Tuning a minibinder against a Clostridium DUF6762 protein

The target is a DUF6762 family protein from Clostridium tyrobutyricum, and the sequence used here may be just one domain of it. The binding site lies near its N-terminus, where beta strands and their neighboring loops present a mix of hydrophobic side chains, basic side chains and accessible backbone.

Target sequence: MDFSTLVLIEKDRDTGLIKNRLGSYNAVDGAQYIRKMYYDGNCVNVYFNTNKDVEDWQYYAIFDMFEKYKFNENNFEIEEVEDEYNPTWIVKFDYNNDHNLMENRLNTLCNLINTCINKVFNDIEDKRQEYED

Starting binder sequence: SMTEKEIVEQLMQNELRDGVRAVRAGKLTPEEVKSKGEIFFRKLHNLVDDPDLKKKISDFHAAFNKIIAAQ

In silico complex, binder last:
């Protein structure tokens, strides 16, 4: 594929400004959840969210039940991002300048995001009463 | 060395050129290129803090969609 939608940008840690373009990778299912992605000089940072608005009770249920451990099992550091309108997470992992290795990591990440987002919406379906109180 | 604005402009021009080439070569439909562009421009917009540069990205994205649709 000659056209790619996941471009990895380096941001300067001191200024916060865009400094470099590091690579371009094929978009796969799950990339639609990614809000921004950049290398900070130390690691790759990927922010993703639910890609749709949720009710207040869902917001808390999603953070409680989202299976973050699956990311850790694949050597992705993951944390919740506070104060976003929709439930949002940041993922951190090492940059690799080997194009194929980096693309495989991003594909693994996108697949995890897609699976875990779909699963958490399923898992919360009967939890409304627990989170409205 | 290149400024943030120059890098952003180059990235957007490259994305347009690559999208046009993909449509003309029959490798992607205009709809596929626009969908991939939505992801690209959203992420780029979110990486930039400067509101004037954010507006430039939004304006370029709109032009991108028009140019791709015209192929």
């Amino acid at each position: 594929m000659d056209f790619s939608t996941l471009v990895l940008i380096e941001k300067d840690r001191d200024t916060g400004l865009i400094k470099n373009r590091l690579g371009s990778y094929n978009a796969v299912d799950g990339a639609q959840y990614i809000r921004k992605m950049y290398y900070d000089g130390n690691c790759v940072n990927v922010y993703f969210n639910t890609n749709k608005d949720v009710e207040d009770w869902q917001y808390y249920a999603i953070f409680d039940m989202f299976e973050k451990y699956k990311f850790n099992e694949n050597n992705f550091e993951i944390e919740e991002v506070e104060d976003e309108y929709n439930p949002t997470w940041i993922v951190k992992f090492d940059y690799n300048n080997d194009h194929n290795l980096m693309e495989n990591r991003l594909n693994t990440l996108c697949n995890l995001i897609n699976t875990c987002i779909n699963k958490v919406f399923n898992d919360i379906e009967d939890k409304r009463q627990e989170y409205e109180d | 060395s290149m400024t943030e604005k120059e890098i952003v402009e180059q990235l957007m021009q490259n994305e347009l050129r690559d999208g046009v080439r993909a449509v003309r070569a029959g490798k992607l439909t205009p709809e596929e290129v626009k969908s991939k562009g939505e992801i690209f421009f959203r992420k780029l917009h979110n990486l930039v803090d400067d509101p004037d540069l954010k507006k430039k990205i939004s304006d370029f994205h709109a032009a991108f969609n028009k140019i791709i649709a015209a192929q």

The binder has 71 residues and meets the site mainly through its first two helices. Each mutant carries one swap in the binder and is compared with the parent, meaning the best design so far. Every structure and every effect on binding described here is computed, not measured.

The first mutant is Ala22→Lys, in helix 1, where the alanine only grazes the target's Phe3. Predicted affinity is about the same, so the parent stays. The lysine finds no stable partner. Elsewhere, the binder's Lys27 loses its salt bridge to the target's Asp2, and its Lys36 and Phe40 come away from the target's Thr5 and Val7, apparently at little cost.

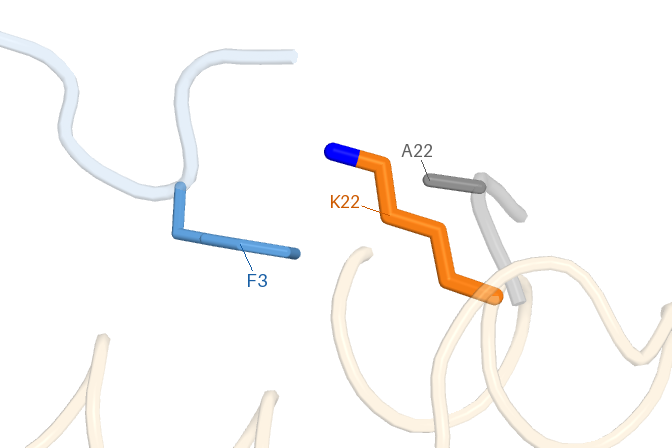
Ala22→Lys beside the target's Phe3, with the old side chain in gray, the new one in orange and target residues in blue. Here and below, any dashes link polar atoms that lie close in one sampled model; only those that persist from model to model count as bonds in the text.

Arg42→Lys changes a helix 2 residue that hydrogen bonds to the target backbone at Gln32 and Ile34 and rests against the target's Arg35, a like charge. The calculation shows no real preference, and arginine stays. The lysine makes no lasting contact, and the binder's Leu11 slips off the target's Ile9. Perhaps arginine's hydrogen bonds only just pay for putting two positive charges together.

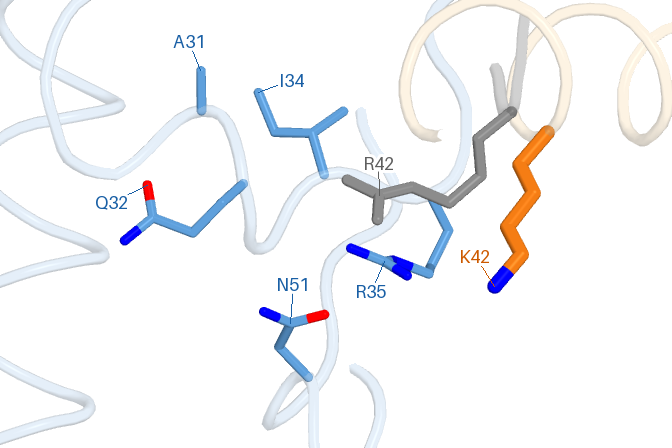
Arg42→Lys with the target's Ala31, Gln32, Ile34, Arg35 and Asn51.

Leu47→Asn sits further along helix 2. The leucine lies against the target's Ile9, Lys36 and Tyr38, and its backbone hydrogen bonds to the target's Lys11. Predicted affinity is higher, and this mutant becomes the parent. Asparagine keeps the backbone bond, touches Ile9 and Lys11, and adds a hydrogen bond to the backbone of the target's Met37. Satisfying a strand's backbone with a small amide seems to be worth more than leucine's packing, even though the binder's Leu11 and Val33 lose their contacts with the target's Ile9 and Phe3.

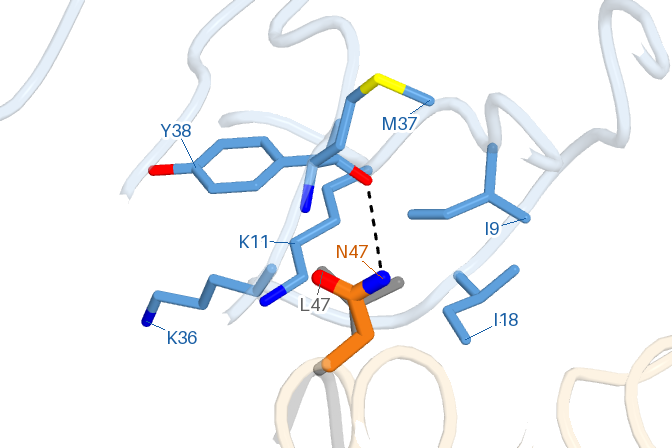
Leu47→Asn among the target's Ile9, Lys11, Ile18, Lys36, Met37 and Tyr38.

Glu4→Gln moves to the start of helix 1, where the glutamate leans on the target's Leu17 and Ile18 and hydrogen bonds to the Ile18 backbone. The swap is strongly disfavored by the calculation and is dropped. No reliable binding pose emerges, so there are no new contacts to read. Glutamine has nearly the same shape, which suggests that the charge matters: a carboxylate is a stronger acceptor for a backbone NH than a neutral amide.

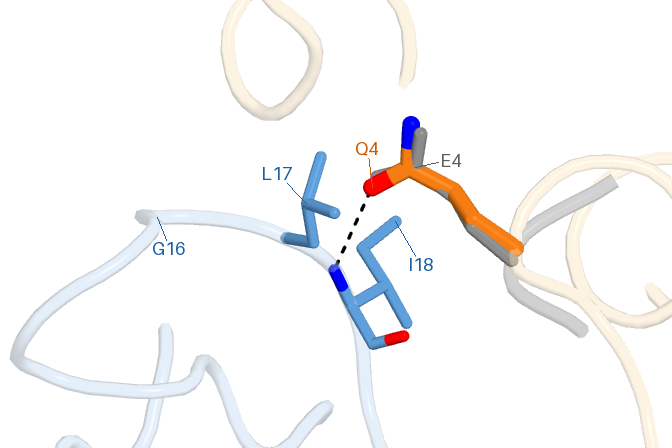
Glu4→Gln with the target's Gly16, Leu17 and Ile18.

One helical turn along, Ile7→Tyr replaces a side chain nestled against the target's Ile18 and Lys19. Predicted affinity is much lower, and isoleucine stays. The mutant cannot be placed on the target with confidence. A plausible reading is that this spot suits a compact hydrophobic group, and a long ring with a polar tip fits it poorly.

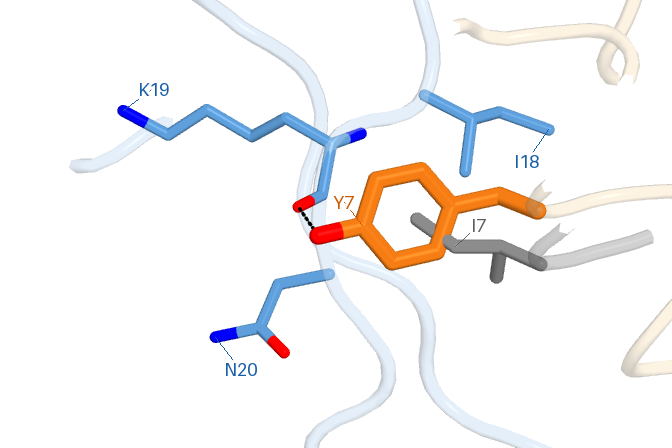
Ile7→Tyr with the target's Ile18, Lys19 and Asn20.

Glu4→Lys reverses the charge of the residue that touches the target's Leu17 and bonds to its Ile18 backbone. The calculation heavily disfavors it, and the parent is unchanged. The binding mode is left uncertain. Lysine cannot accept a hydrogen bond with its side chain, and it would bring positive charge to a region that already holds the target's Lys11 and Lys19.

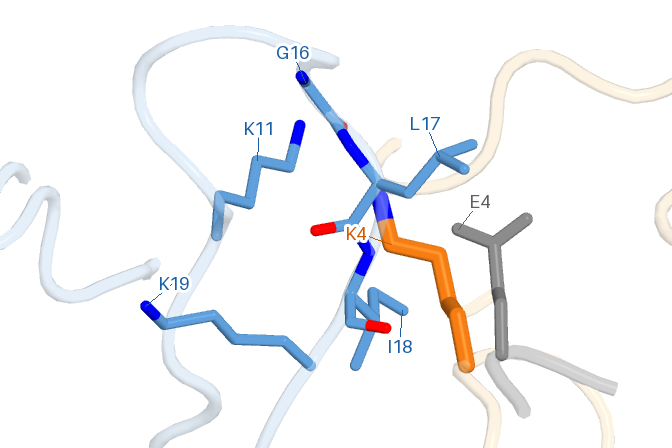
Glu4→Lys laid onto the parent's pose, with the target's Lys11, Gly16, Leu17, Ile18 and Lys19.

Asn47→Phe puts an aromatic ring where asparagine contacts the target's Ile9 and Lys11 and bonds to its Met37 backbone. Predicted affinity is far lower, so asparagine remains. There is no dependable model of this complex. Phenylalanine cannot make the side-chain hydrogen bond, but neither could leucine, which did hold a pose, so the ring's bulk is probably part of the problem.

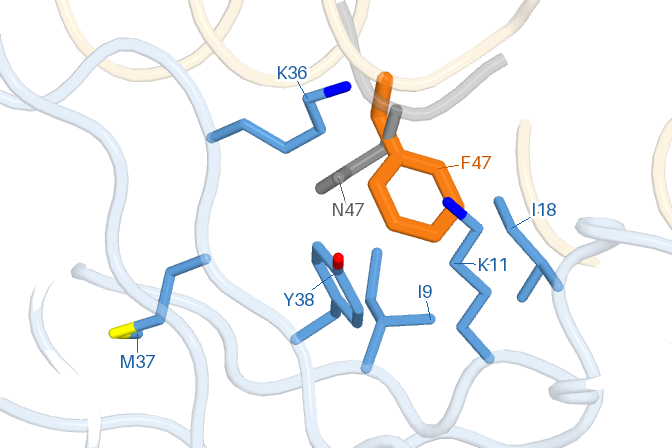
Asn47→Phe among the target's Ile9, Lys11, Ile18, Lys36, Met37 and Tyr38.

Glu4→Asp keeps the negative charge but shortens the side chain that reaches the target's Leu17 and Ile18. This mutant is strongly disfavored by the calculation and is set aside. It has no well-defined pose. Charge alone is evidently not enough, and with one methylene fewer, the carboxylate may fall short of the Ile18 backbone.

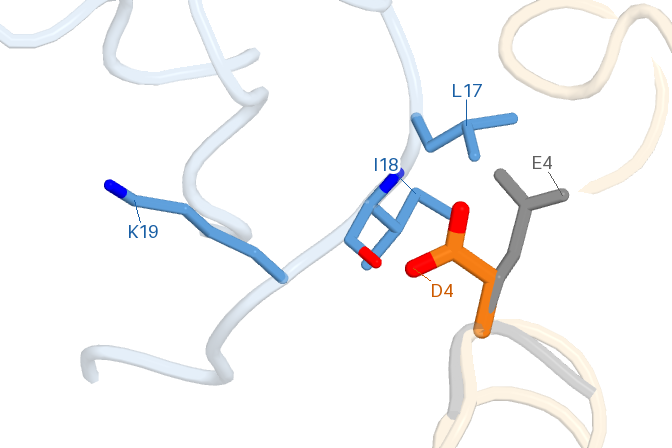
Glu4→Asp laid onto the parent's pose, with the target's Leu17, Ile18 and Lys19.

Glu4→Val offers a small hydrophobic side chain in place of the glutamate lying against the target's Leu17 and Ile18. Predicted affinity is again much lower, and glutamate stays. The calculation settles on no convincing complex. Valine might seem a natural match for two greasy neighbors, but it is short and cannot replace the hydrogen bond, which looks like the more important interaction.

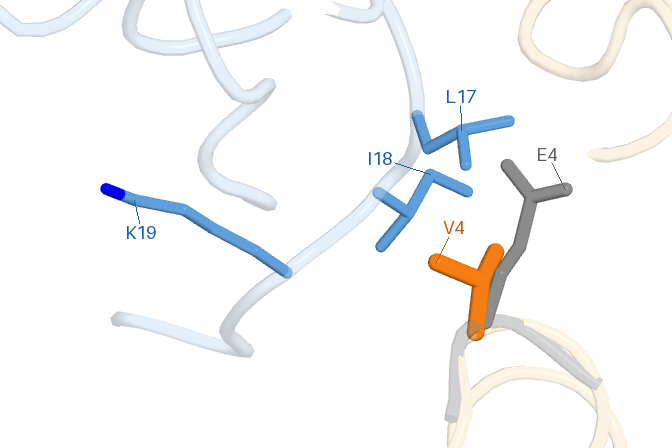
Glu4→Val laid onto the parent's pose, with the target's Leu17, Ile18 and Lys19.

Back in helix 2, Asn46→Tyr changes a residue that touches the target's Arg35 and Lys36 and hydrogen bonds to the Arg35 backbone. Predicted affinity is lower, and the swap is not kept. Tyrosine still rests on Arg35 but gives up both the hydrogen bond and the Lys36 contact. The binder's Lys43 gains bonds to the target backbone at Ala31 and Ile34, while its Arg42 loses the one to Ile34. That reshuffle apparently does not make up for a short amide bonded directly to the strand.

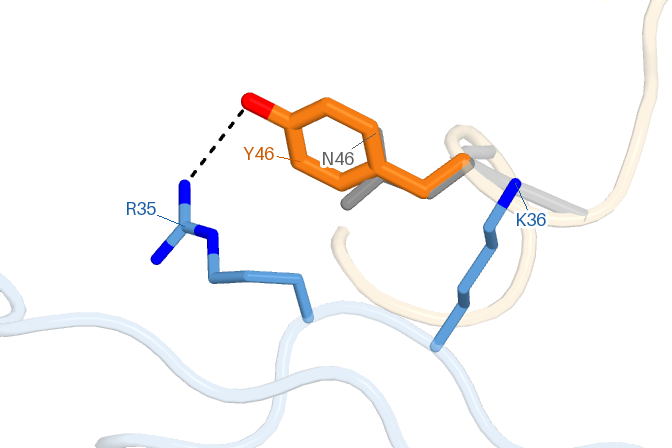
Asn46→Tyr with the target's Arg35 and Lys36.

Arg42→Lys returns, now in the parent carrying Asn47, where arginine is bonded to the target backbone at Gln32 and Ile34 and sits close to the target's Arg35. Predicted affinity is essentially unchanged, and the parent stands. Lysine only brushes the target's Gln32, Arg35 and Asn51. Two neutral results suggest that arginine's particular contacts add little overall.

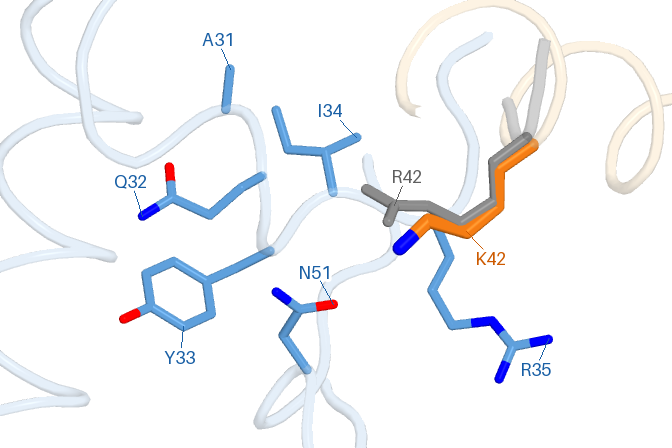
Arg42→Lys with the target's Ala31, Gln32, Tyr33, Ile34, Arg35 and Asn51.

Ala22→Lys also comes up again in this parent, replacing the alanine that skims the target's Phe3. This time it is favored by the calculation and is carried forward. The lysine still has no consistent contact with the target, and the one addition is that the binder's Glu32 now lies against Phe3. The contacts do not really explain the gain. Since the same swap was neutral earlier, any benefit is probably indirect and dependent on the rest of the design.

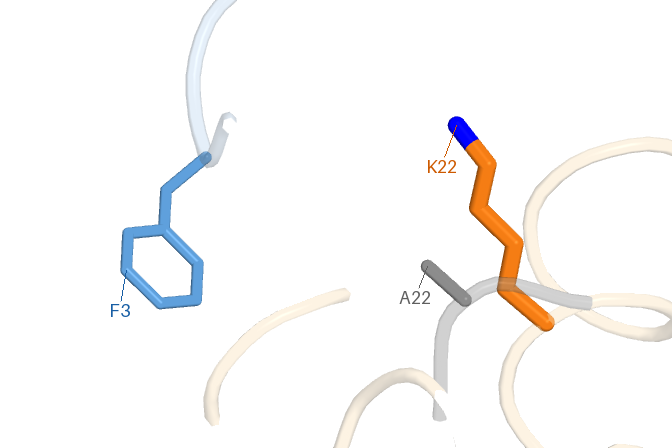
Ala22→Lys beside the target's Phe3.

Ile7→Lys puts a flexible, charged side chain where isoleucine meets the target's Ile18 and Lys19. Predicted affinity is far lower than the parent's, and the mutant is discarded. No trustworthy pose is found. The positive charge may be unwelcome beside Lys19, but what lysine and tyrosine share is greater length and a polar end, so the likelier common cause is the loss of a snug hydrophobic fit.

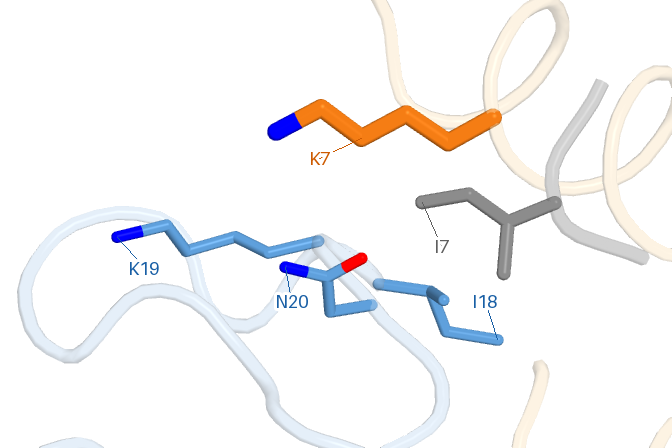
Ile7→Lys with the target's Ile18, Lys19 and Asn20.

Ile39→Phe is in helix 2. The isoleucine touched the target's Ala31 in the starting design, but in the current parent it makes only glancing contact with the target's Ser4. Predicted affinity is much higher, making this the new parent. The ring settles against the target's Met1, Ser4, Thr5, Leu6, Ala27 and Ala31, and the binder's Lys43 gains a hydrogen bond to the target's Ile34 backbone. Phenylalanine appears to fill a largely hydrophobic hollow that isoleucine left mostly empty.

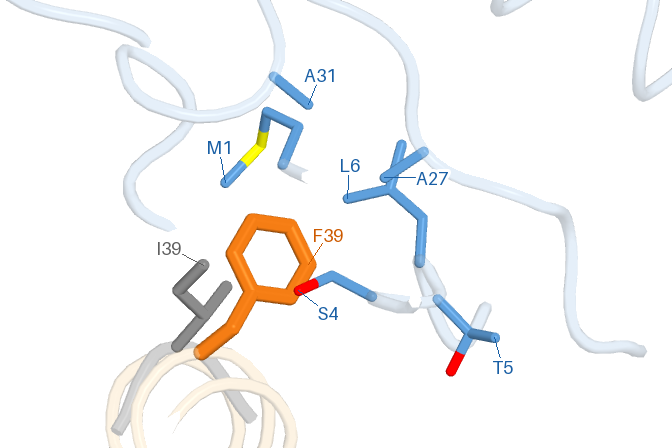
Ile39→Phe among the target's Met1, Ser4, Thr5, Leu6, Ala27 and Ala31.

Asp49→Glu lengthens an acidic residue in the loop after helix 2, one with no regular contact with the target. The calculation rates the two about equally, so aspartate stays. Glutamate just reaches the target's Lys11 and Lys36. The charges are complementary, but such light contact between flexible side chains probably counts for little.

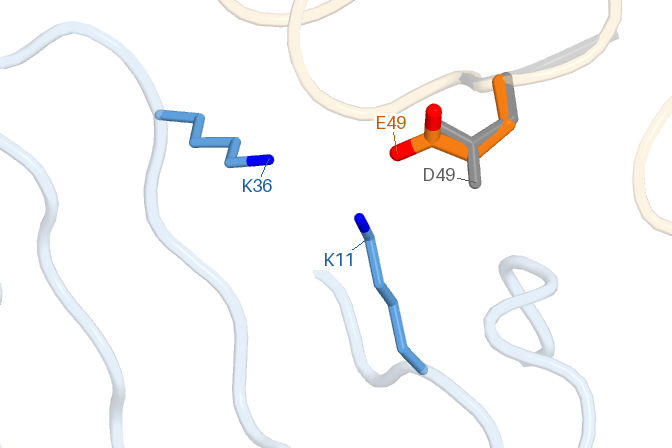
Asp49→Glu with the target's Lys11 and Lys36.

Glu4→Tyr brings a large aromatic side chain to the position that touches the target's Leu17 and bonds to its Ile18 backbone. It is sharply disfavored by the calculation, and the parent is retained. The pose cannot be predicted reliably. Like the other replacements here, tyrosine lacks glutamate's combination of negative charge and reach, and extra surface does not seem to compensate.

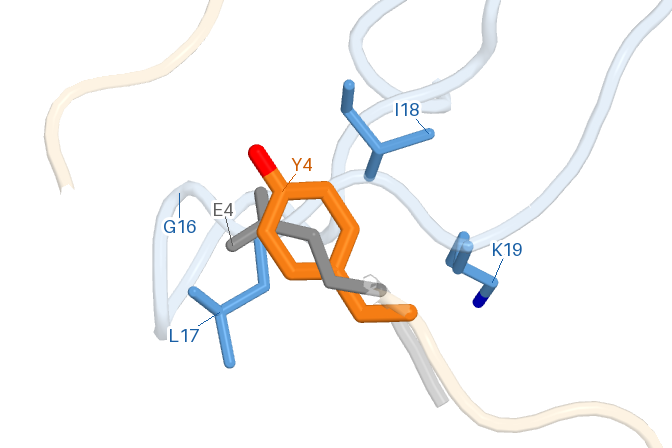
Glu4→Tyr laid onto the parent's pose, with the target's Gly16, Leu17, Ile18 and Lys19.

The best design overall is the starting binder with Ala22→Lys + Ile39→Phe + Leu47→Asn. Its predicted affinity is much higher than at the start, and its interface is modelled with confidence.

Final binder sequence: SMTEKEIVEQLMQNELRDGVRKVRAGKLTPEEVKSKGEFFFRKLHNNVDDPDLKKKISDFHAAFNKIIAAQ

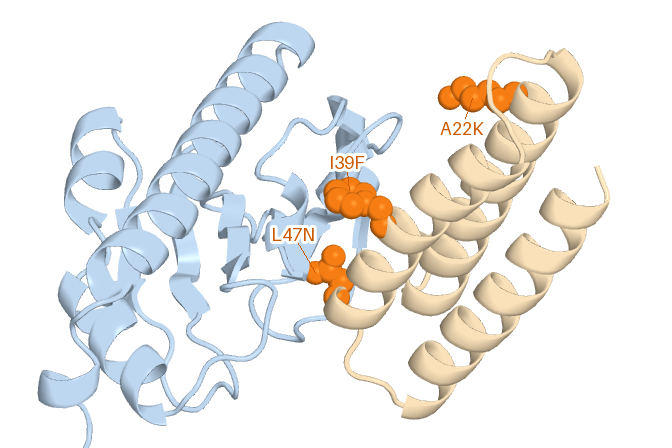
The final complex, with the target in pale blue, the binder in pale orange and the side chains that differ from the start as orange spheres.

On helix 1, the predictions favor glutamate at position 4, reaching the target's Ile18 backbone, and a compact hydrophobic isoleucine at position 7, against the target's Ile18 and Lys19. On helix 2, they favor phenylalanine at 39, filling the space by the target's Leu6, Ala27 and Ala31, and small amides at 46 and 47, bonded to the target backbone at Arg35 and Met37. The binder's Leu11, Leu28, Glu32, Lys36, Phe40 and Lys43 add supporting contacts, though none was swapped. Positions 42 and 49 tolerate the conservative changes tried, and lysine at 22 is modestly supported, with no direct contact to account for it.

The predictions argue against altering the charge or length of Glu4, putting long, polar-tipped side chains at 7, or placing aromatic rings at 46 and 47. In these models, the target rewards added bulk where there is a hollow to fill, and well-fitted polar side chains where it offers its backbone.